The target is a gamma-glutamylcyclotransferase family protein from Desulfovibrionaceae, with this sequence: MHRKHAVFVYGTLKRGLSNHFFLREARFLGQAQTVERYALYEDEIPLVTRSQAVSPIQGEVYEVSEKILHHLDVLEQHPEFYRRELVQVQLEDGSRREAWLYFSPEPKGALLPEGVWPRPSQAGEA

The starting design is a 69-residue minibinder: SVEELTMQLIQLSIDLREVIIAIGHVPDKGSPEGRALAARIASLERQIAAKKPEVLVEEEREAREARNN

Folding the sequences together gives this model.
Amino acid sequence: MHRKHAVFVYGTLKRGLSNHFFLREARFLGQAQTVERYALYEDEIPLVTRSQAVSPIQGEVYEVSEKILHHLDVLEQHPEFYRRELVQVQLEDGSRREAWLYFSPEPKGALLPEGVWPRPSQAGEA
Amino acid sequence: SVEELTMQLIQLSIDLREVIIAIGHVPDKGSPEGRALAARIASLERQIAAKKPEVLVEEEREAREARNN
Repeated sequence: MHRKHAVFVYGTLKRGLSNHFFLREARFLGQAQTVERYALYEDEIPLVTRSQAVSPIQGEVYEVSEKILHHLDVLEQHPEFYRRELVQVQLEDGSRREAWLYFSPEPKGALLPEGVWPRPSQAGEA
Repeated sequence: SVEELTMQLIQLSIDLREVIIAIGHVPDKGSPEGRALAARIASLERQIAAKKPEVLVEEEREAREARNN
């Protein structure tokens, strides 16, 4: 079977960011947020945990092949480090779908209470 | 092959992440090692992009005029 998967990305895989190259051939499905609330942290790199229900997480959804999903699994060191789980996301058009989200097992760094990385309008000001 | 280059790129990206974690910042200013990894990543991205299938290259003649790789 040639399955397609939806992946929700919130960090360096997003458009214009350092790891987006791995999604260069994936279909962009839209900007989205998680339906459930999670915790987004930043320690030079972003990570999301289930450890605390803080906010919806803002990100992007891509349709990926099994090959691309495999590349992402290796990149994220799944399942030994980050573990992907299916979550519900809501797209800008109001539709909902399941997508894979790579969770960190532990919080690390500063909490971003708005659930957005990089921080909007001030991401380039440091 | 493209897959072999892609797996090398993934490993370098993991290595860079480990450097960032170890030194506590993106290495542009902090580590020659981190800068070298970033340069190798960019080189691999170019090499992978240059190996597009011949059929796709033919259908992307506009891309050849505007960009390639």

The site on the target has a hydrophobic center, formed by the helical residues Phe21, Phe22, Val74 and Leu75, with His71 alongside. Polar side chains such as Glu76 and Gln77 also take part, as does a loop carrying Asp43, Glu44 and Ile45. The binder lays its first helix across this surface, while its second helix meets target Phe21. All structures and changes in binding described here are computational predictions rather than experimental observations. Every mutation is in the binder, and each variant is built on and compared with the running best, initially the starting design.

The first variant combines p.Leu9Glu, p.Glu45Ser and p.Ile48Lys, and comes out far behind in the prediction. Leu9 on the first helix normally rests against target Phe21 and Phe22, while Glu45 and Ile48 on the second also touch that Phe21. The model cannot place the variant reliably. Putting charges where two hydrophobic side chains cover aromatic rings is a plausible cause.

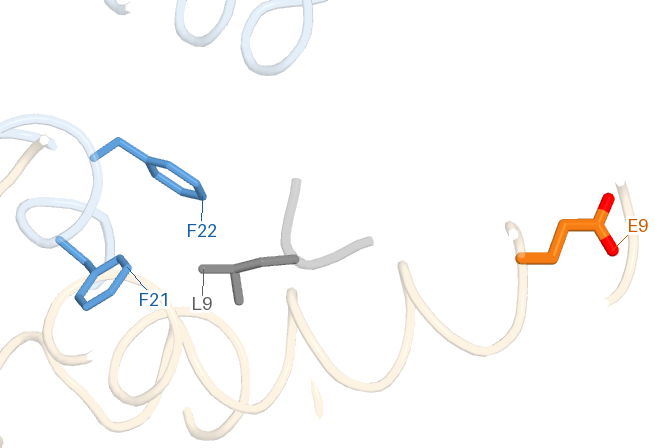
The p.Leu9Glu site overlaid on the earlier pose, with the old side chain gray, the new one orange, and target Phe21 and Phe22 blue. Dashes in these pictures mark polar contacts in a single prediction; some don't hold up in repeat predictions, and the text doesn't count them.

With p.Ile21Leu, predicted binding is essentially unchanged. Ile21, late in the first helix, only grazes target Ile45 and Lys108, whereas leucine settles against that Ile45. Exchanging these similar side chains adds contact without an evident benefit, so the starting design stays.

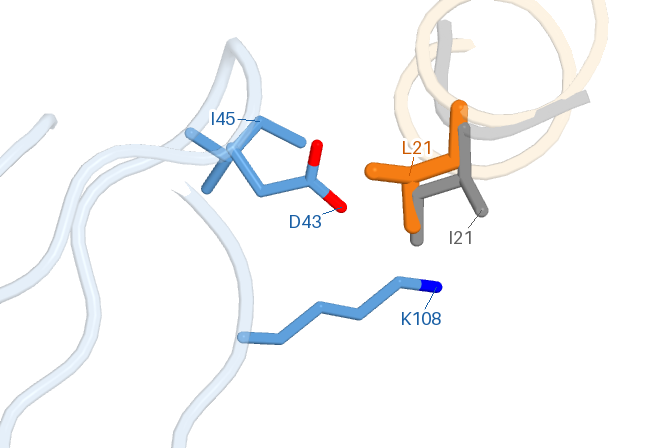
The p.Ile21Leu site with target Asp43, Ile45 and Lys108.

Together, p.Ile21Trp, p.Gly24Tyr and p.Ile48Glu are predicted to impair binding severely. Binder positions 21 and 24 originally just brush the target, near its Ile45 and Glu44 respectively, and Ile48 lies against target Phe21. No dependable pose emerges. The large rings may crowd the loop, or the new carboxylate may suit the phenylalanine poorly.

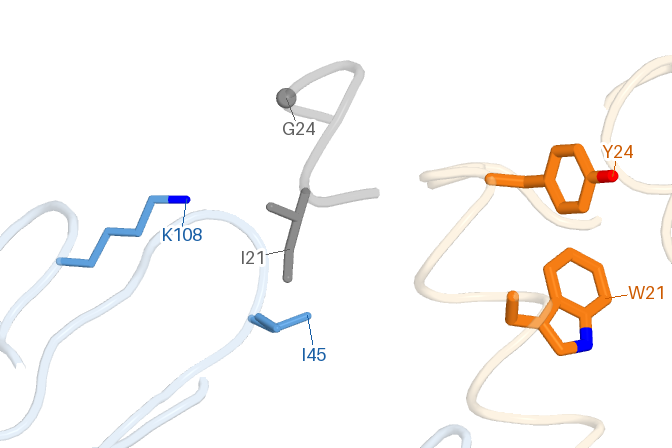
The p.Ile21Trp and p.Gly24Tyr sites overlaid on the earlier pose, with target Ile45 and Lys108.

A variant carrying p.Leu9Arg, p.Ser13Asp and p.Glu45Ala is far inferior by the score. Arg9 still reaches target Phe21 and Phe22, and Asp13 presses on target Leu75, which serine only skimmed, but Ala45 loses target Phe21. The binder shifts, parting its Ile48 from that ring and breaking its Arg17 hydrogen bond to target Gln77. Contact alone can mislead: charged groups on a hydrophobic surface probably pay heavily for shedding water.

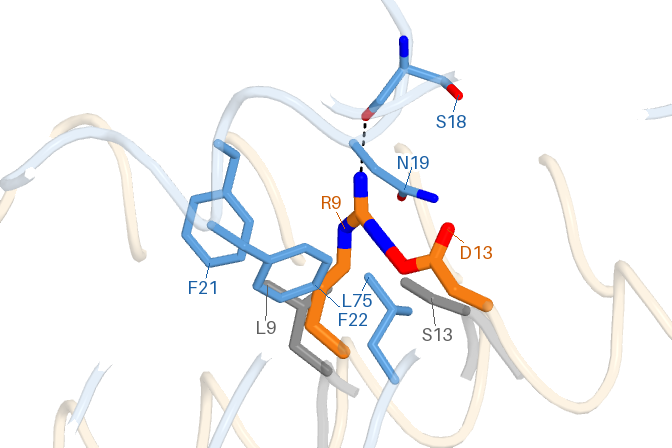
The p.Leu9Arg and p.Ser13Asp sites with target Ser18, Asn19, Phe21, Phe22 and Leu75.

The mutation p.Glu18Asp comes out about level in the prediction and is not kept. Glu18 on the first helix has only a glancing contact with target Gln77, and the shorter aspartate has no steady partner. That contact apparently contributes little.

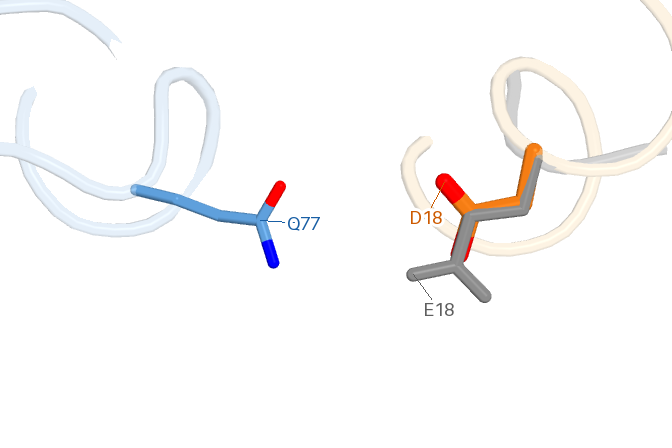
The p.Glu18Asp site with target Gln77.

The combination of p.Glu3Met, p.Ile14Tyr and p.Arg17Met is predicted to improve binding and becomes the running best. Met3 gives up glutamate's hydrogen bond and packing with target His71. Tyr14 keeps target Gln77 but loses Leu75. Met17 lies against target Ile45 and Leu75, without arginine's salt bridge and hydrogen bonds.

The pose also shifts. Binder Ser13 now meets target Phe22, binder His25 hydrogen-bonds to target Asp43, and binder Lys52 takes over from Glu45 and Ile48 against target Phe21. The new seating may outweigh the lost contacts, but a gain for the group does not mean that each mutation helps.

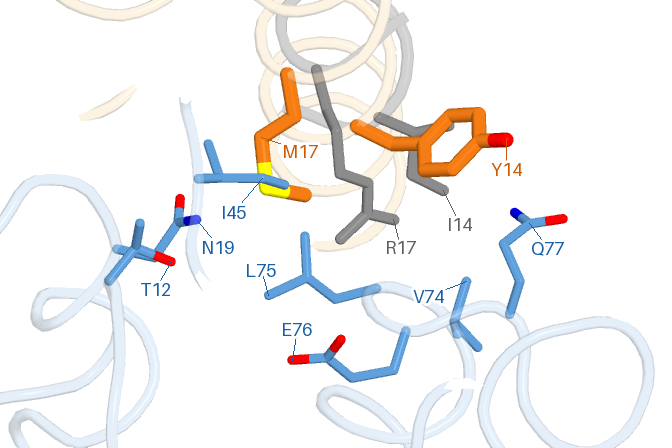
The p.Arg17Met and p.Ile14Tyr sites with target residues including Ile45, Leu75, Glu76 and Gln77.

Next, p.Tyr14Ile comes out ahead in the prediction. Tyrosine touches only target Gln77, while isoleucine, the starting residue, reaches target Leu75 as well. A compact, branched side chain seems to fit beside that leucine better than a long aromatic one. This variant becomes the running best, retaining Met3 and Met17.

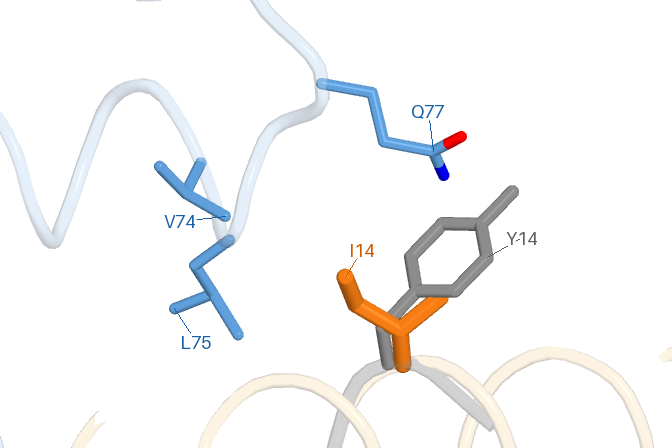
The p.Tyr14Ile site with target Val74, Leu75 and Gln77.

With p.Ile20Tyr, the design is less likely to bind, by the model. Ile20 on the first helix leans on target Glu44, but tyrosine hardly reaches it. The larger side chain makes less contact, perhaps because its rigid ring cannot turn toward the loop.

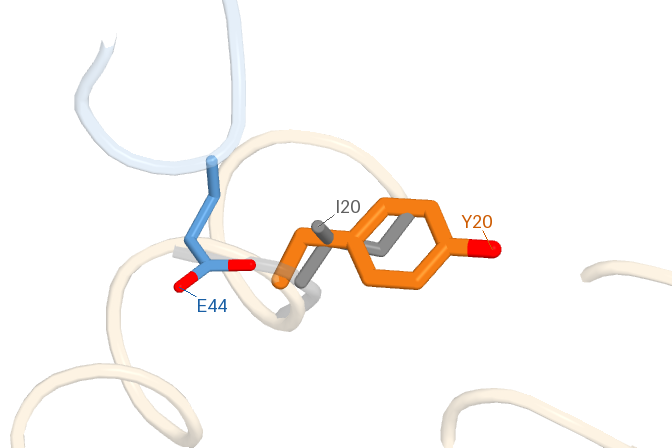
The p.Ile20Tyr site with target Glu44.

Introducing p.Thr6Ile, p.Ser13Arg and p.Lys52Glu is predicted to destabilize the complex greatly. The original residues touch target His71, Phe22 and Phe21, respectively. The variant adopts a different pose in which none of the replacements has a steady partner. Arginine may be too large for the space serine occupies, although the other mutations could also contribute.

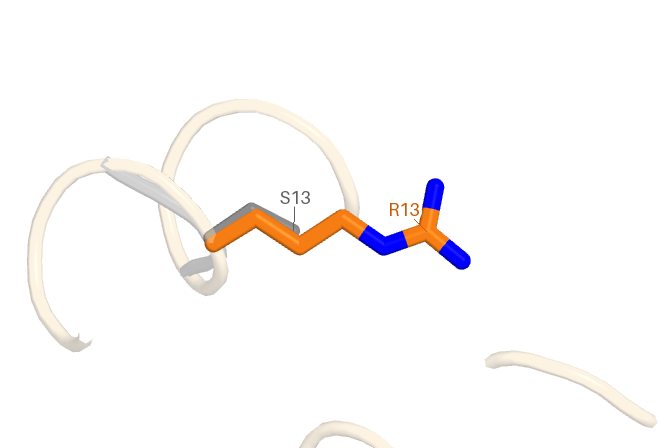
The p.Ser13Arg site with the old binder overlaid on the new pose and no target residue near enough to draw.

The variant with p.Thr6Val, p.Ser13Val and p.His25Gly falls far behind in the prediction. The valines remove hydroxyl groups beside target His71 and Phe22, and glycine removes the side chain that hydrogen-bonds to target Asp43. Glycine also tends to loosen helices. With no trustworthy pose, these possible causes cannot be separated.

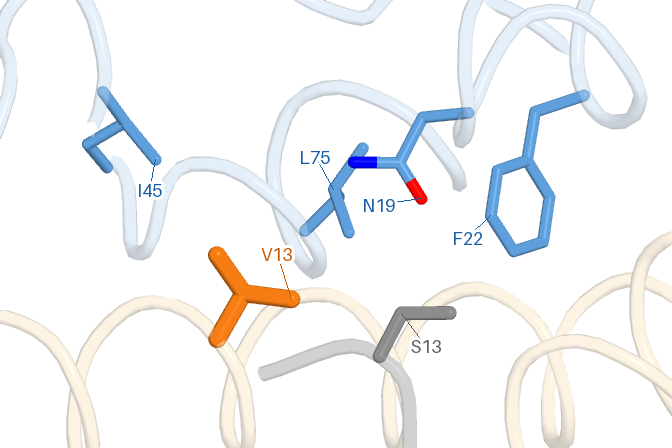
The p.Ser13Val site overlaid on the earlier pose, with target Asn19, Phe22, Ile45 and Leu75.

Combining p.Met7Gln, p.His25Arg and p.Lys52Trp gives a design that is markedly inferior by the score. Met7 rests on target Val74, whereas glutamine only brushes target His70. Elsewhere the contacts look favorable: Arg25 turns the hydrogen bond with target Asp43 into a salt bridge, Trp52 stays on target Phe21, and binder Ser13 gains a hydrogen bond to target Asn19. Lost hydrophobic packing may contribute, but the contacts do not explain so large a drop.

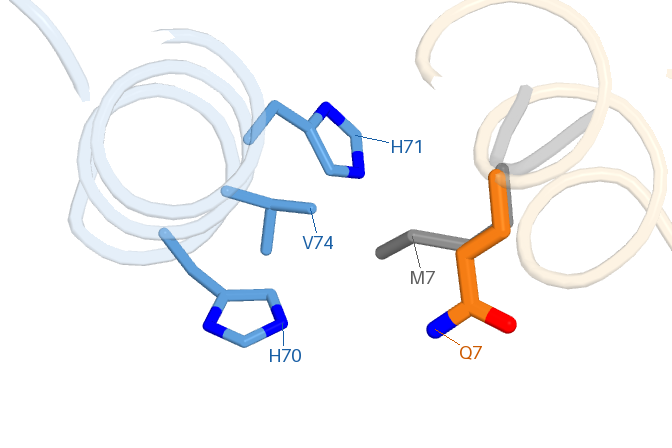
The p.Met7Gln site with target His70, His71 and Val74.

The mutations p.Leu9Tyr, p.Gly24His and p.Lys52Val are predicted to impair binding sharply. Tyr9 keeps both target phenylalanines, and Val52 keeps target Phe21. His24 adds packing and a hydrogen bond with target Glu44, and binder Ser13 again bonds to target Asn19. These contacts offer no clear reason for the result, though touching the same partners need not mean fitting them equally well.

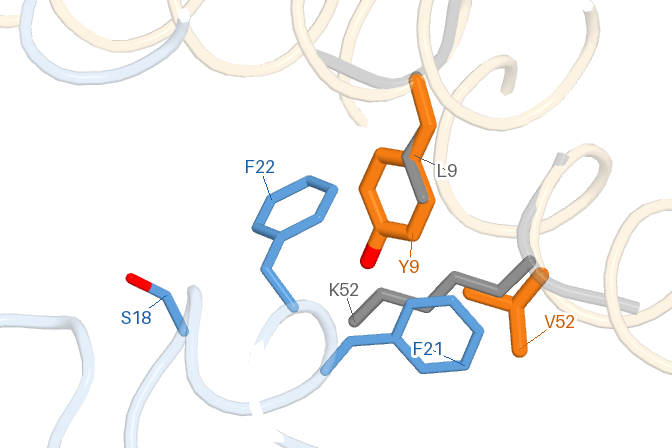
The p.Leu9Tyr and p.Lys52Val sites with target Ser18, Phe21 and Phe22.

On its own, p.Ile10Leu makes the design much less likely to bind, by the model. Ile10 sits at the heart of the interface, among target Phe22, His71, Val74 and Leu75, and the leucine variant cannot be positioned with confidence. Leucine has the same atoms but branches one carbon farther from the backbone, which suggests that this spot selects for shape as well as hydrophobicity.

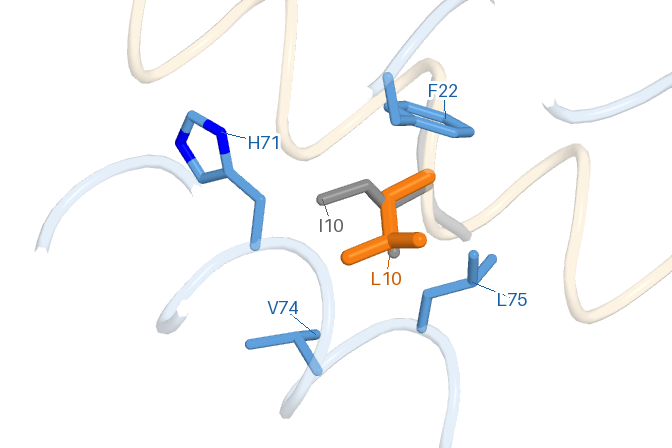
The p.Ile10Leu site overlaid on the earlier pose, with target Phe22, His71, Val74 and Leu75.

The mutation p.Ser13Asn is predicted to destabilize the complex substantially. Asparagine still touches target Phe22, but binder Ile14 loses target Leu75 and Gln77, and binder Ile21 loses target Ile45. The bulkier amide may act as a wedge, lifting the neighboring stretch of helix off the surface.

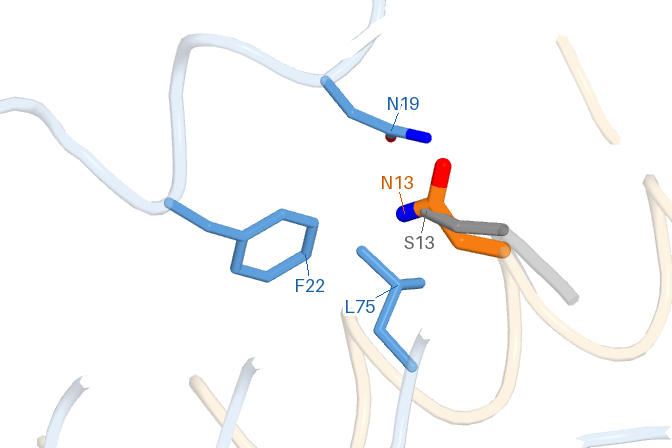
The p.Ser13Asn site with target Asn19, Phe22 and Leu75.

A variant with p.Ile14Ser, p.Ile20Arg and p.Lys52Ile comes out a long way behind in the prediction. Ser14 still touches target Leu75 and now hydrogen-bonds to target Gln77, position 20 trades target Glu44 for Ile45, and Ile52 stays on target Phe21. Binder Ile21, Ile23 and His25 pick up target Phe81, Glu44 and Lys108, respectively. However, binder Thr6 leaves target His71, and His25 loses its bond to target Asp43. The new contacts may not repay these losses and the smaller hydrophobic surface at position 14.

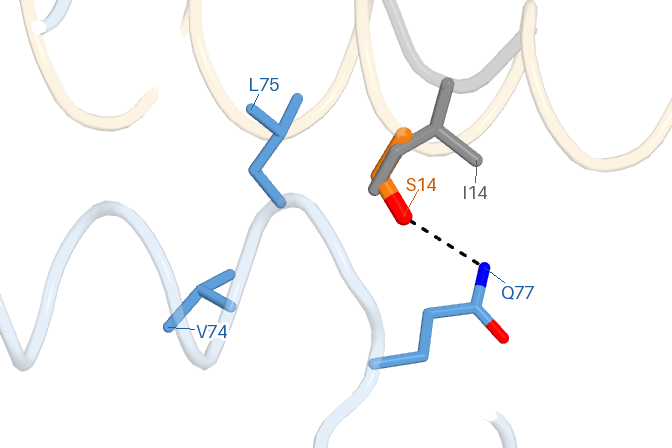
The p.Ile14Ser site with target Val74, Leu75 and Gln77.

On the second helix, p.Val55Gln is far inferior by the score. Val55 sits against target Phe21, and the model finds no convincing arrangement with glutamine. A longer, polar side chain is probably a poor substitute for a compact hydrocarbon beside this ring.

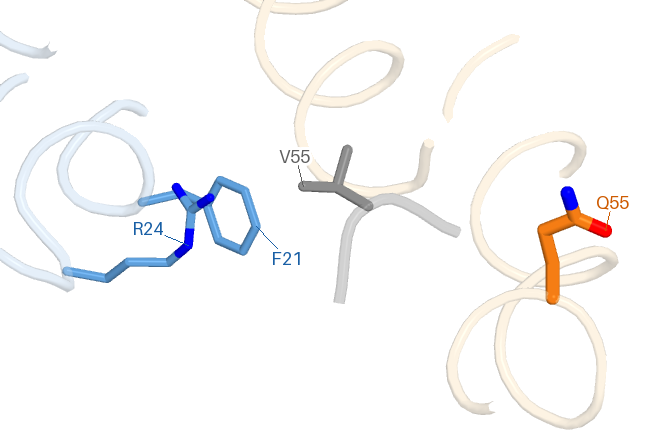
The p.Val55Gln site overlaid on the earlier pose, with target Phe21 and Arg24.

The set p.Ser13Pro, p.Met17Arg and p.Gly34Trp is predicted to impair binding greatly. Beforehand, Ser13 touches target Phe22, Met17 touches target Ile45, and Gly34 on the second helix has no steady target contact. The variant has no reliable pose. Proline is a natural suspect because it interrupts a helix's backbone hydrogen bonds, but it is not tested alone.

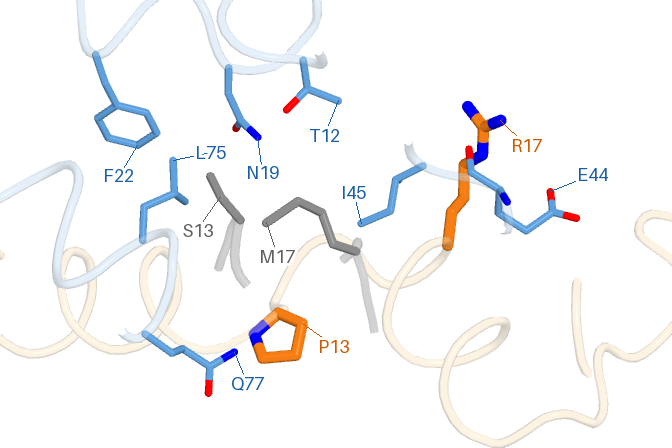
The p.Met17Arg and p.Ser13Pro sites overlaid on the earlier pose, with target residues including Phe22, Ile45, Leu75 and Gln77.

With p.Glu59Asp, the design is far less likely to bind, by the model. Glu59 on the second helix forms a salt bridge with target Arg24, despite lying near the like charge of target Glu25. Aspartate keeps the charge but is one carbon shorter and may not reach the arginine, although the variant's placement is too uncertain to confirm this.

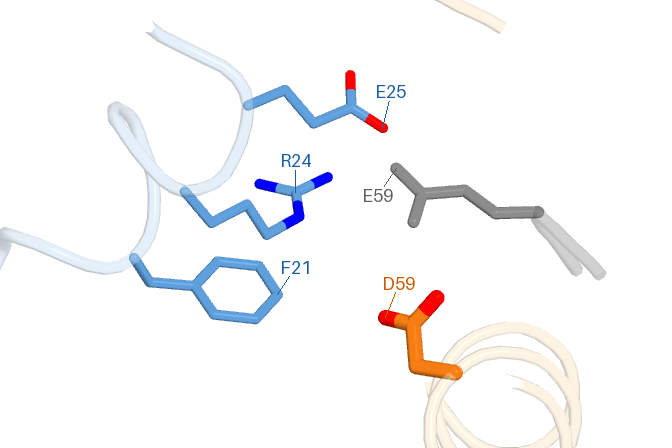
The p.Glu59Asp site overlaid on the earlier pose, with target Phe21, Arg24 and Glu25.

The variant combining p.Met17Arg, p.Val19Ala and p.Pro53Gln is superior by the score and becomes the running best. Arg17 keeps methionine's contact with target Ile45 and restores the starting design's salt bridge to target Glu76, along with hydrogen bonds to target Gln77 and the backbone of target Leu75. Binder Met7 loses target Val74. Binder positions 19 and 53 have no steady target contact before or after, but alanine and glutamine generally suit helices better than valine and proline. The gain could come from the polar network, steadier helices or both.

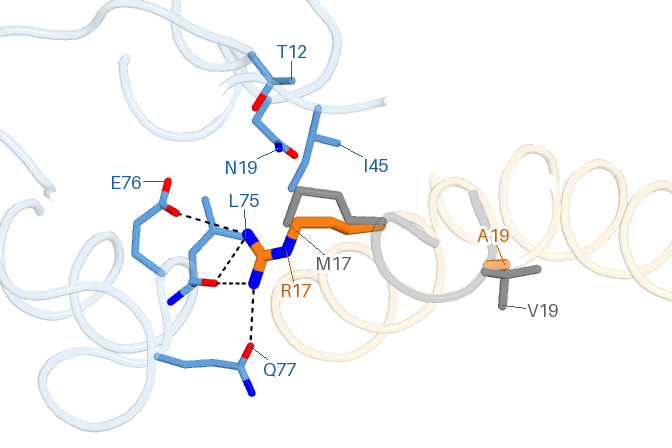
The p.Met17Arg and p.Val19Ala sites with target residues including Ile45, Leu75, Glu76 and Gln77.

That variant is the best overall, and its sequence is: SVMELTMQLIQLSIDLREAIIAIGHVPDKGSPEGRALAARIASLERQIAAKKQEVLVEEEREAREARNN

It comes out far ahead of the starting design in the prediction. Because positions 14 and 17 return to their starting residues, it differs only by p.Glu3Met, p.Val19Ala and p.Pro53Gln. None of these new side chains steadily touches the target, and none is tested alone, so an effect on the binder's shape or seating remains an inference.

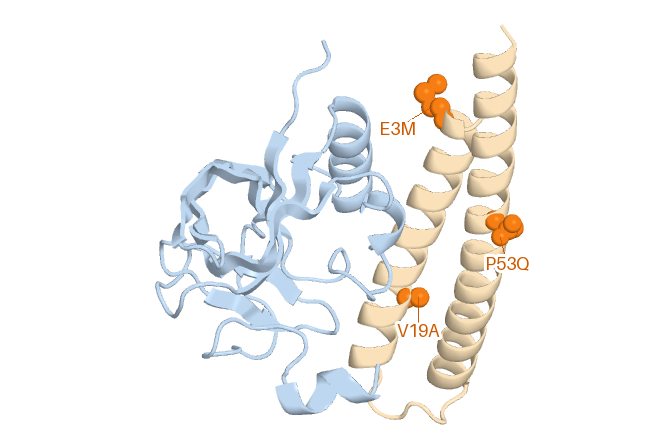
The whole final complex, with the target pale blue, the binder pale orange, and side chains that differ from the start as orange spheres.

For this target, the predictions favor closely fitted aliphatic side chains over the hydrophobic center. On the binder's first helix, that means Ile10 among target Phe22, His71, Val74 and Leu75, Leu9 across target Phe21 and Phe22, and Ile14 against target Leu75 and Gln77. A small serine is preferred at position 13, beside target Phe22. From the second helix, Lys52, Val55 and Leu56 gather around target Phe21.

Around this center, the favored design pairs Arg17 with target Glu76, Gln77 and the Leu75 backbone, Glu59 with target Arg24, and His25 with target Asp43, while Thr6 rests on target His71. Of these, only Glu59 is probed by a single mutation. Binder position 20 fares better with isoleucine than tyrosine, whereas positions 18 and 21 tolerate conservative changes.

The predictions argue against leucine at binder position 10, a larger residue at 13, tyrosine at 14, glutamine at 55 and a shorter acid at 59. Less directly, they discourage a charge at position 9 and proline within either helix. Throughout, they favor preserving the central fit over collecting extra contacts at the edge.